# Mutating a nanobody against an Archaeoglobus UPF0033 protein

Target, a UPF0033 domain-containing protein from Archaeoglobus: MELKLIERGDFHELDCRNMVCPYPVIITKLAMQKVDRLEVLTNNPPSVRDIEKIAEKEGWRVEKRRDGEVWRIRIWR

Starting nanobody, numbered sequentially along the chain: QVQLVESGGGLVQAGGSLRLSCAASGSTSNTILMGWYRQAPGKQRELVATIFNFGMTDYADSVKGRFTISRDNAKNTVYLQMNSLKPEDTAVYYCRHDIYERGDLDDYWGQGTQVTVSS

Structure prediction before any mutation:
């Protein structure tokens, strides 16, 4: 079992759907060590807040959008 | 307060092995992720290996197949078995624990242990 990052244009995609706290935010922290442009997918609303907080703490830019029950959170530096 | 203490570093010949250990002191019942990072002189700290409380692992490409991370949840201790060591592995190795409590995820770091691999 390993961290899976998929290149999607300029961003790497990290799929955290069907995960609950704290796994989406901790996996996002790991991915931020490997790439500079990340899009995180989550259908867990508390994880959206957690990811925004850690990105801001680390000085990364944050943009999010919602598509139904799925949030797509783009973070980059 | 949570304190992390690394051990097992030292000087070793290329091709050799070392085993790092890191134990947490204090109450840490919710340690979700444990890991090892390293920093060589003049370089940024980089991820070496991580392990989740349910056993999922992740490794830097440069160490895959040579290093093995493991954890003992009862002792709140993480280990790094380093085999086939190369001079490029020379760095200070830092232990990290991520603890989740009451909606907050906090990371804790050790002071570091020097690993030096001679050719």

All structures and binding outcomes here are computed predictions, not measurements.

## CDR2 and the target's Tyr23

Round 1. The binder's Asn53 hydrogen-bonds to the target's Tyr23. Is the N53D variant going to bind worse?

Result: No, it is predicted to bind better and becomes the parent, the design that new mutations build on. Asp53 keeps the bond and adds packing against Tyr23, while binder Thr57 gains a backbone hydrogen bond with target Leu3. A carboxylate may be the better partner for the tyrosine hydroxyl.

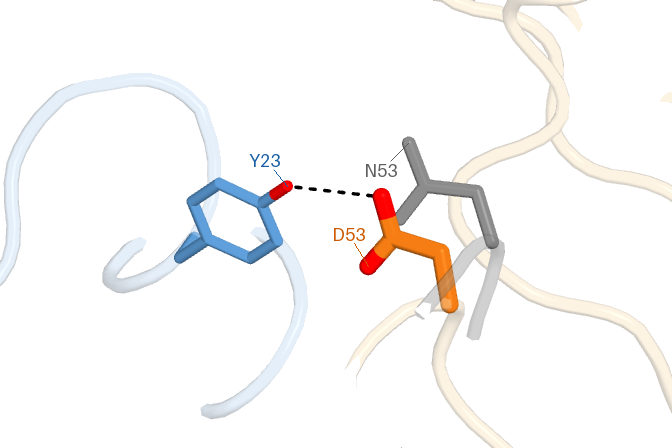
N53D beside target Tyr23, with the old side chain gray, the new one orange and target residues blue. These views use one predicted model apiece and draw its polar contacts as dashes; a bond that most other predictions lack is treated as absent in the text.

Round 2. Asp53 now both bonds to and rests against target Tyr23. Might D53V be expected to bind more poorly?

Result: Yes, poorer binding is expected. The pose shifts, and Val53 only grazes target Ile26. Valine's side chain cannot hydrogen-bond, so the loop probably loses an anchor.

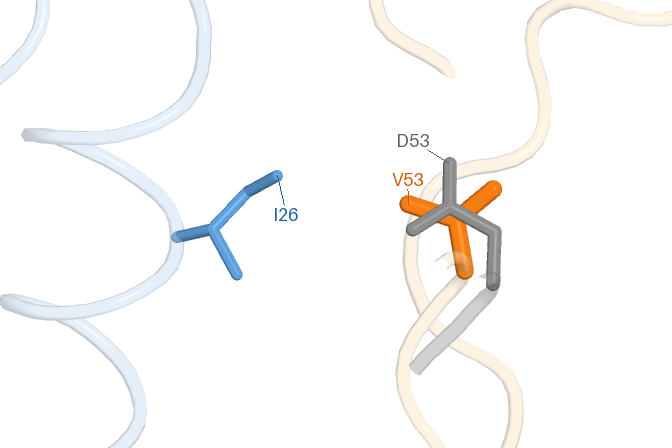
D53V near target Ile26, with the old binder laid onto the new pose.

Round 3. The binder's Phe52 lies against target Tyr23, Ile26, Ile27 and Leu30. Is F52V an improvement or a regression?

Result: A predicted regression. Val52 reaches only Tyr23, and new polar contacts from CDR3 do not compensate. Valine seems too small to replace the ring on this hydrophobic patch.

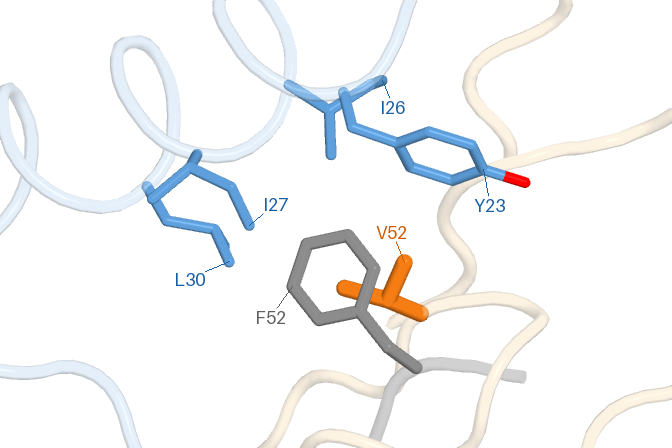
F52V with target Tyr23, Ile26, Ile27 and Leu30.

## Contacts across the three CDRs

Round 4. In CDR1, Leu33 sits on the target's Ile26 and Leu30. Is L33N a stronger binder?

Result: No, it is modelled as weaker. Asn33 touches Ile26 alone, and a polar amide is probably a poor match for this greasy helix surface.

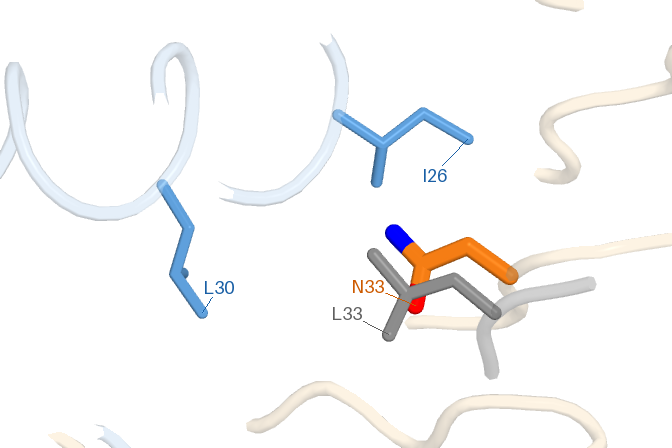
L33N with target Ile26 and Leu30.

Round 5. Tyr100 in CDR3 leans on the target's Pro22. For someone deciding whether to order it, does Y100F bind better or worse than the parent?

Result: Neither; predicted binding is about the same, and the parent stays. Phe100 keeps the Pro22 contact, suggesting that the hydroxyl adds little in this pose.

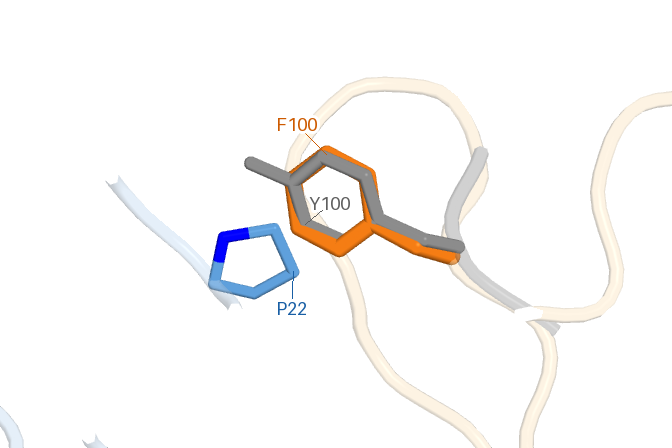
Y100F with target Pro22.

Round 6. The binder's Asp58 touches target Leu3 and forms a salt bridge with target Lys34. Is D58N stronger than the parent?

Result: No, it is computed to be equivalent and is not kept. Asn58 has no lasting target contact, but binder Asp98 gains a salt bridge with target Lys29, and binder Tyr100 a hydrogen bond to target Asp50. These gains may offset the loss.

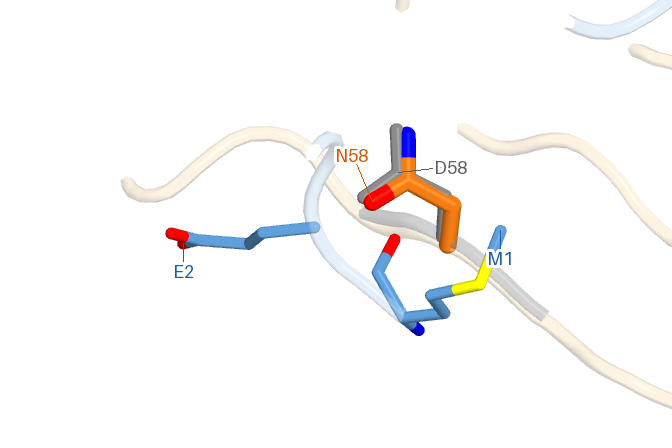
D58N near target Met1 and Glu2, with the old binder laid onto the new pose.

Round 7. L33I swaps the leucine on target Ile26 and Leu30 for its isomer. Is it going to bind worse?

Result: Yes, far worse in the prediction. No reliable pose emerges, so contacts cannot explain the drop. Possibly isoleucine's branch next to the backbone fits badly here.

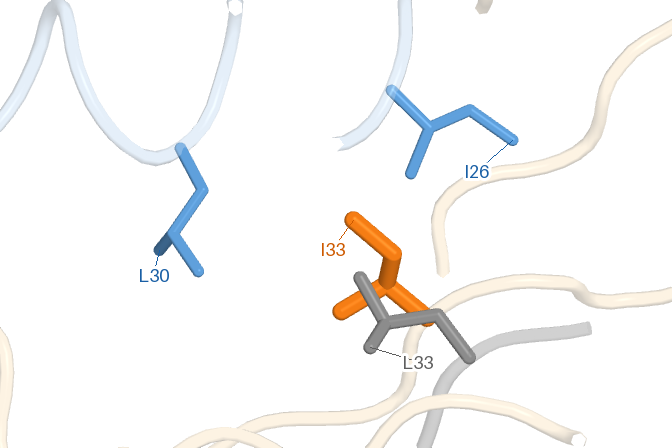
L33I with target Ile26 and Leu30.

Round 8. Phe54 in CDR2 touches the target's Met1 and Tyr23. Might F54Q be expected to bind more poorly?

Result: Yes, weaker binding is expected. Gln54 packs against Tyr23 and hydrogen-bonds to it, but leaves Met1, and nearby binder Phe52 loses target Leu30. The ring's nonpolar surface appears to be worth more than the added bond.

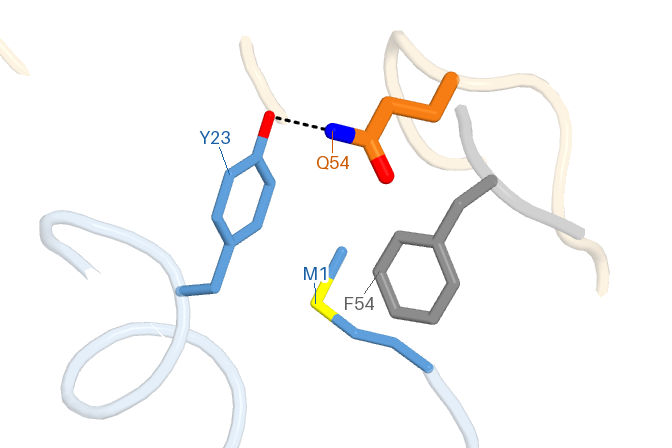
F54Q with target Met1 and Tyr23.

Round 9. L33M puts a flexible side chain where leucine meets target Ile26 and Leu30. Is this an improvement or a regression?

Result: Neither; it is predicted to perform on par, and Leu33 stays. Met33 contacts only Ile26, as asparagine does, so the difference between them probably lies in methionine's hydrophobic bulk. Like leucine, it has no branch next to the backbone.

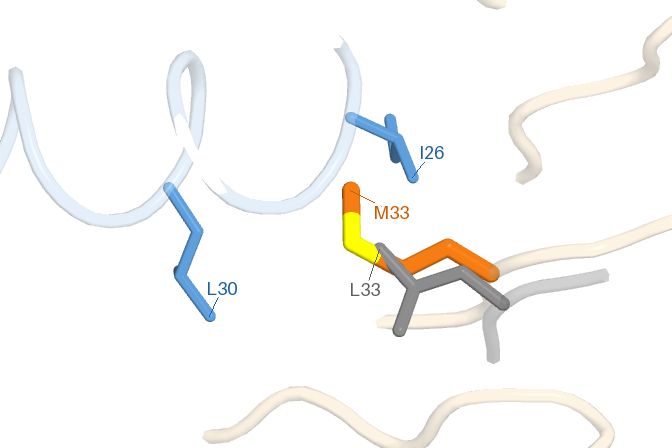
L33M with target Ile26 and Leu30.

Round 10. Y100N removes the binder ring that rests on target Pro22. Is this variant a stronger binder?

Result: No, it should bind about as well, and the parent is unchanged. Asn100 hardly reaches Pro22, which suggests that this contact matters little in the current parent.

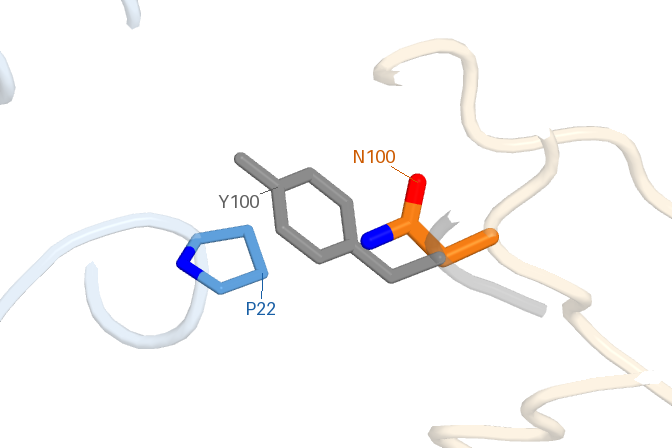
Y100N with target Pro22.

## CDR2 and CDR1, from the target's N-terminus to its helix

Round 11. The binder's Met56 lies against target Met1, Glu2, Leu3 and Ile27. If the choice is whether to order M56K, does it bind better or worse than the parent?

Result: Better; predicted binding improves, and this becomes the parent. Lys56 touches only Met1 and the pose shifts. Binder Phe52 leaves target Ile27 and Leu30, while binder Asp98 pairs with target Lys29 and binder Tyr100 meets target Val25 and Asp50. The shift may seat CDR3 better, though D58N gains these same contacts without benefit, so they are not the whole explanation.

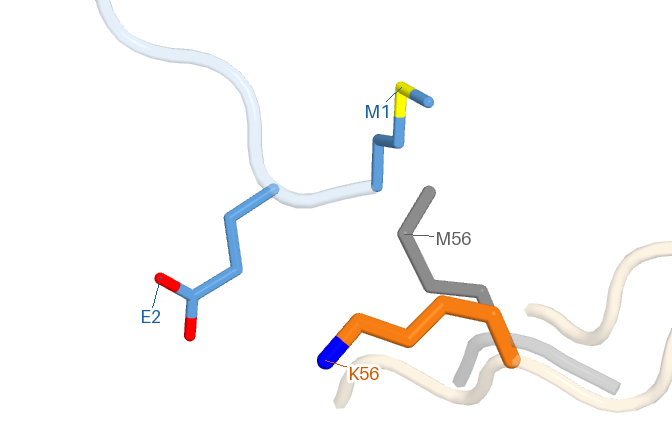
M56K near target Met1 and Glu2, with the old binder laid onto the new pose.

Round 12. Thr31 in CDR1 makes no persistent contact with the target. Is T31I stronger than the parent?

Result: No, the two are modelled as equivalent, and Thr31 stays. Ile31 also makes no lasting contact, which probably explains the indifference.

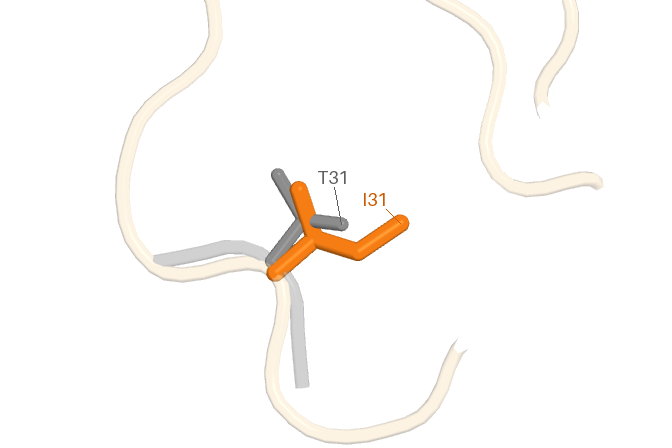
T31I, with no target residue close enough to be drawn.

Round 13. Binder Leu33 still covers target Ile26 and Leu30. Is L33S going to bind worse?

Result: Yes, it is predicted to bind far worse. Ser33 merely brushes Ile26, and binder Ile32 and Phe52 both lose target Tyr23. A small polar residue likely leaves the hydrophobic center underfilled.

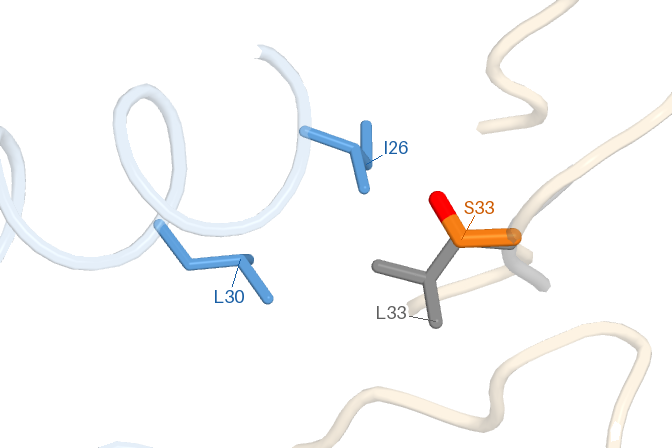
L33S with target Ile26 and Leu30.

Round 14. In this parent, binder Phe52 touches target Tyr23 and Ile26. Might F52Y be expected to bind more poorly?

Result: No; binding should be similar, and Phe52 is retained. Tyr52 contacts only Tyr23, as valine does in the earlier parent, so contacts alone do not separate them. Keeping a large aromatic ring may be what counts.

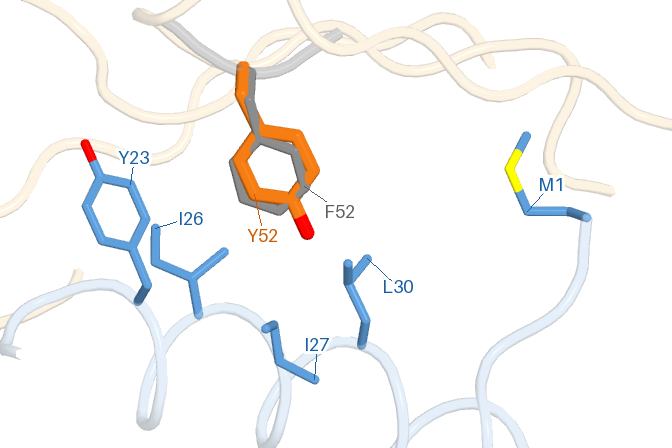
F52Y with target Met1, Tyr23, Ile26, Ile27 and Leu30.

## CDR3 against the target's helices

Round 15. The binder's Leu105 presses against target Val25, Ile26 and Lys29. Is L105H an improvement or a regression?

Result: A large predicted regression. His105 keeps Val25 and Lys29 but trades Ile26 for Ile54. Binder Tyr100 loses its packing on target Val25 and Asp50, and binder Gly103 loses its backbone hydrogen bond to target Lys53. The rigid, polar ring may wedge CDR3 away.

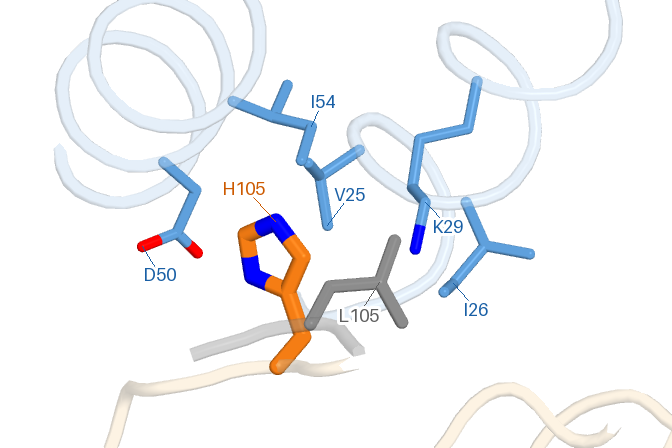
L105H with target Val25, Ile26, Lys29, Asp50 and Ile54.

Round 16. L105A cuts the binder leucine on target Val25, Ile26 and Lys29 down to a methyl group. Is it a stronger binder?

Result: Yes, it is predicted to be far stronger and is kept. Ala105 touches only Val25, but binder Tyr100 now reaches target Cys21, and binder Phe52 and Asp53 regain packing on target Ile27 and Tyr23, respectively. Together with the histidine result, this suggests a cramped spot where a small residue lets the loops settle.

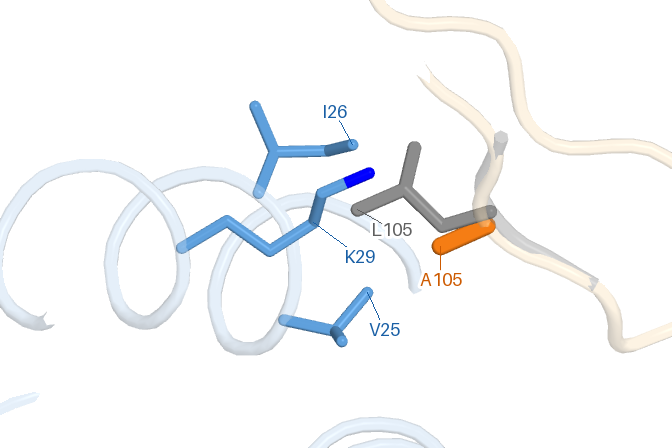
L105A with target Val25, Ile26 and Lys29.

## The whole interface

The best design carries N53D, M56K and L105A. It has a confidently modelled interface and is predicted to bind far better than the starting nanobody.

Final sequence: QVQLVESGGGLVQAGGSLRLSCAASGSTSNTILMGWYRQAPGKQRELVATIFDFGKTDYADSVKGRFTISRDNAKNTVYLQMNSLKPEDTAVYYCRHDIYERGDADDYWGQGTQVTVSS

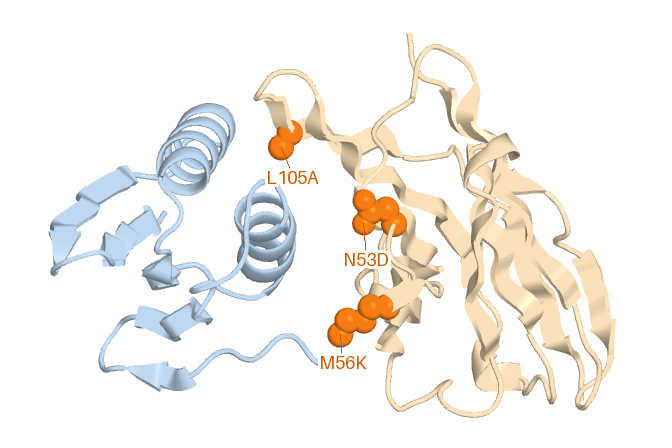
The final complex, with the target pale blue, the binder pale orange and the side chains that differ from the start as orange spheres.

What does this target want from a binder? The predictions favor hydrophobic cover for its Tyr23, Ile26, Ile27 and Leu30. On the binder, that means leucine or methionine at position 33, an aromatic ring at 52 and phenylalanine at 54, with aspartate at 53 to hydrogen-bond to target Tyr23. They also favor lysine over methionine at 56, although it makes no lasting contact in the final model, and a small alanine at 105 against target Val25.

Around this core, acidic CDR3 residues meet the target's lysines: Asp98 and Asp107 pair with Lys29, Asp104 with Lys53, and Asp106 with Lys57. No round tests these aspartates directly. Binder positions 31, 58 and 100 tolerate the mutations tried, though Tyr100 is tested only before it gains its wider contacts.

The predictions argue against asparagine, serine or isoleucine at binder position 33, valine at 52 or 53, glutamine at 54, and a bulky residue, especially histidine, at 105.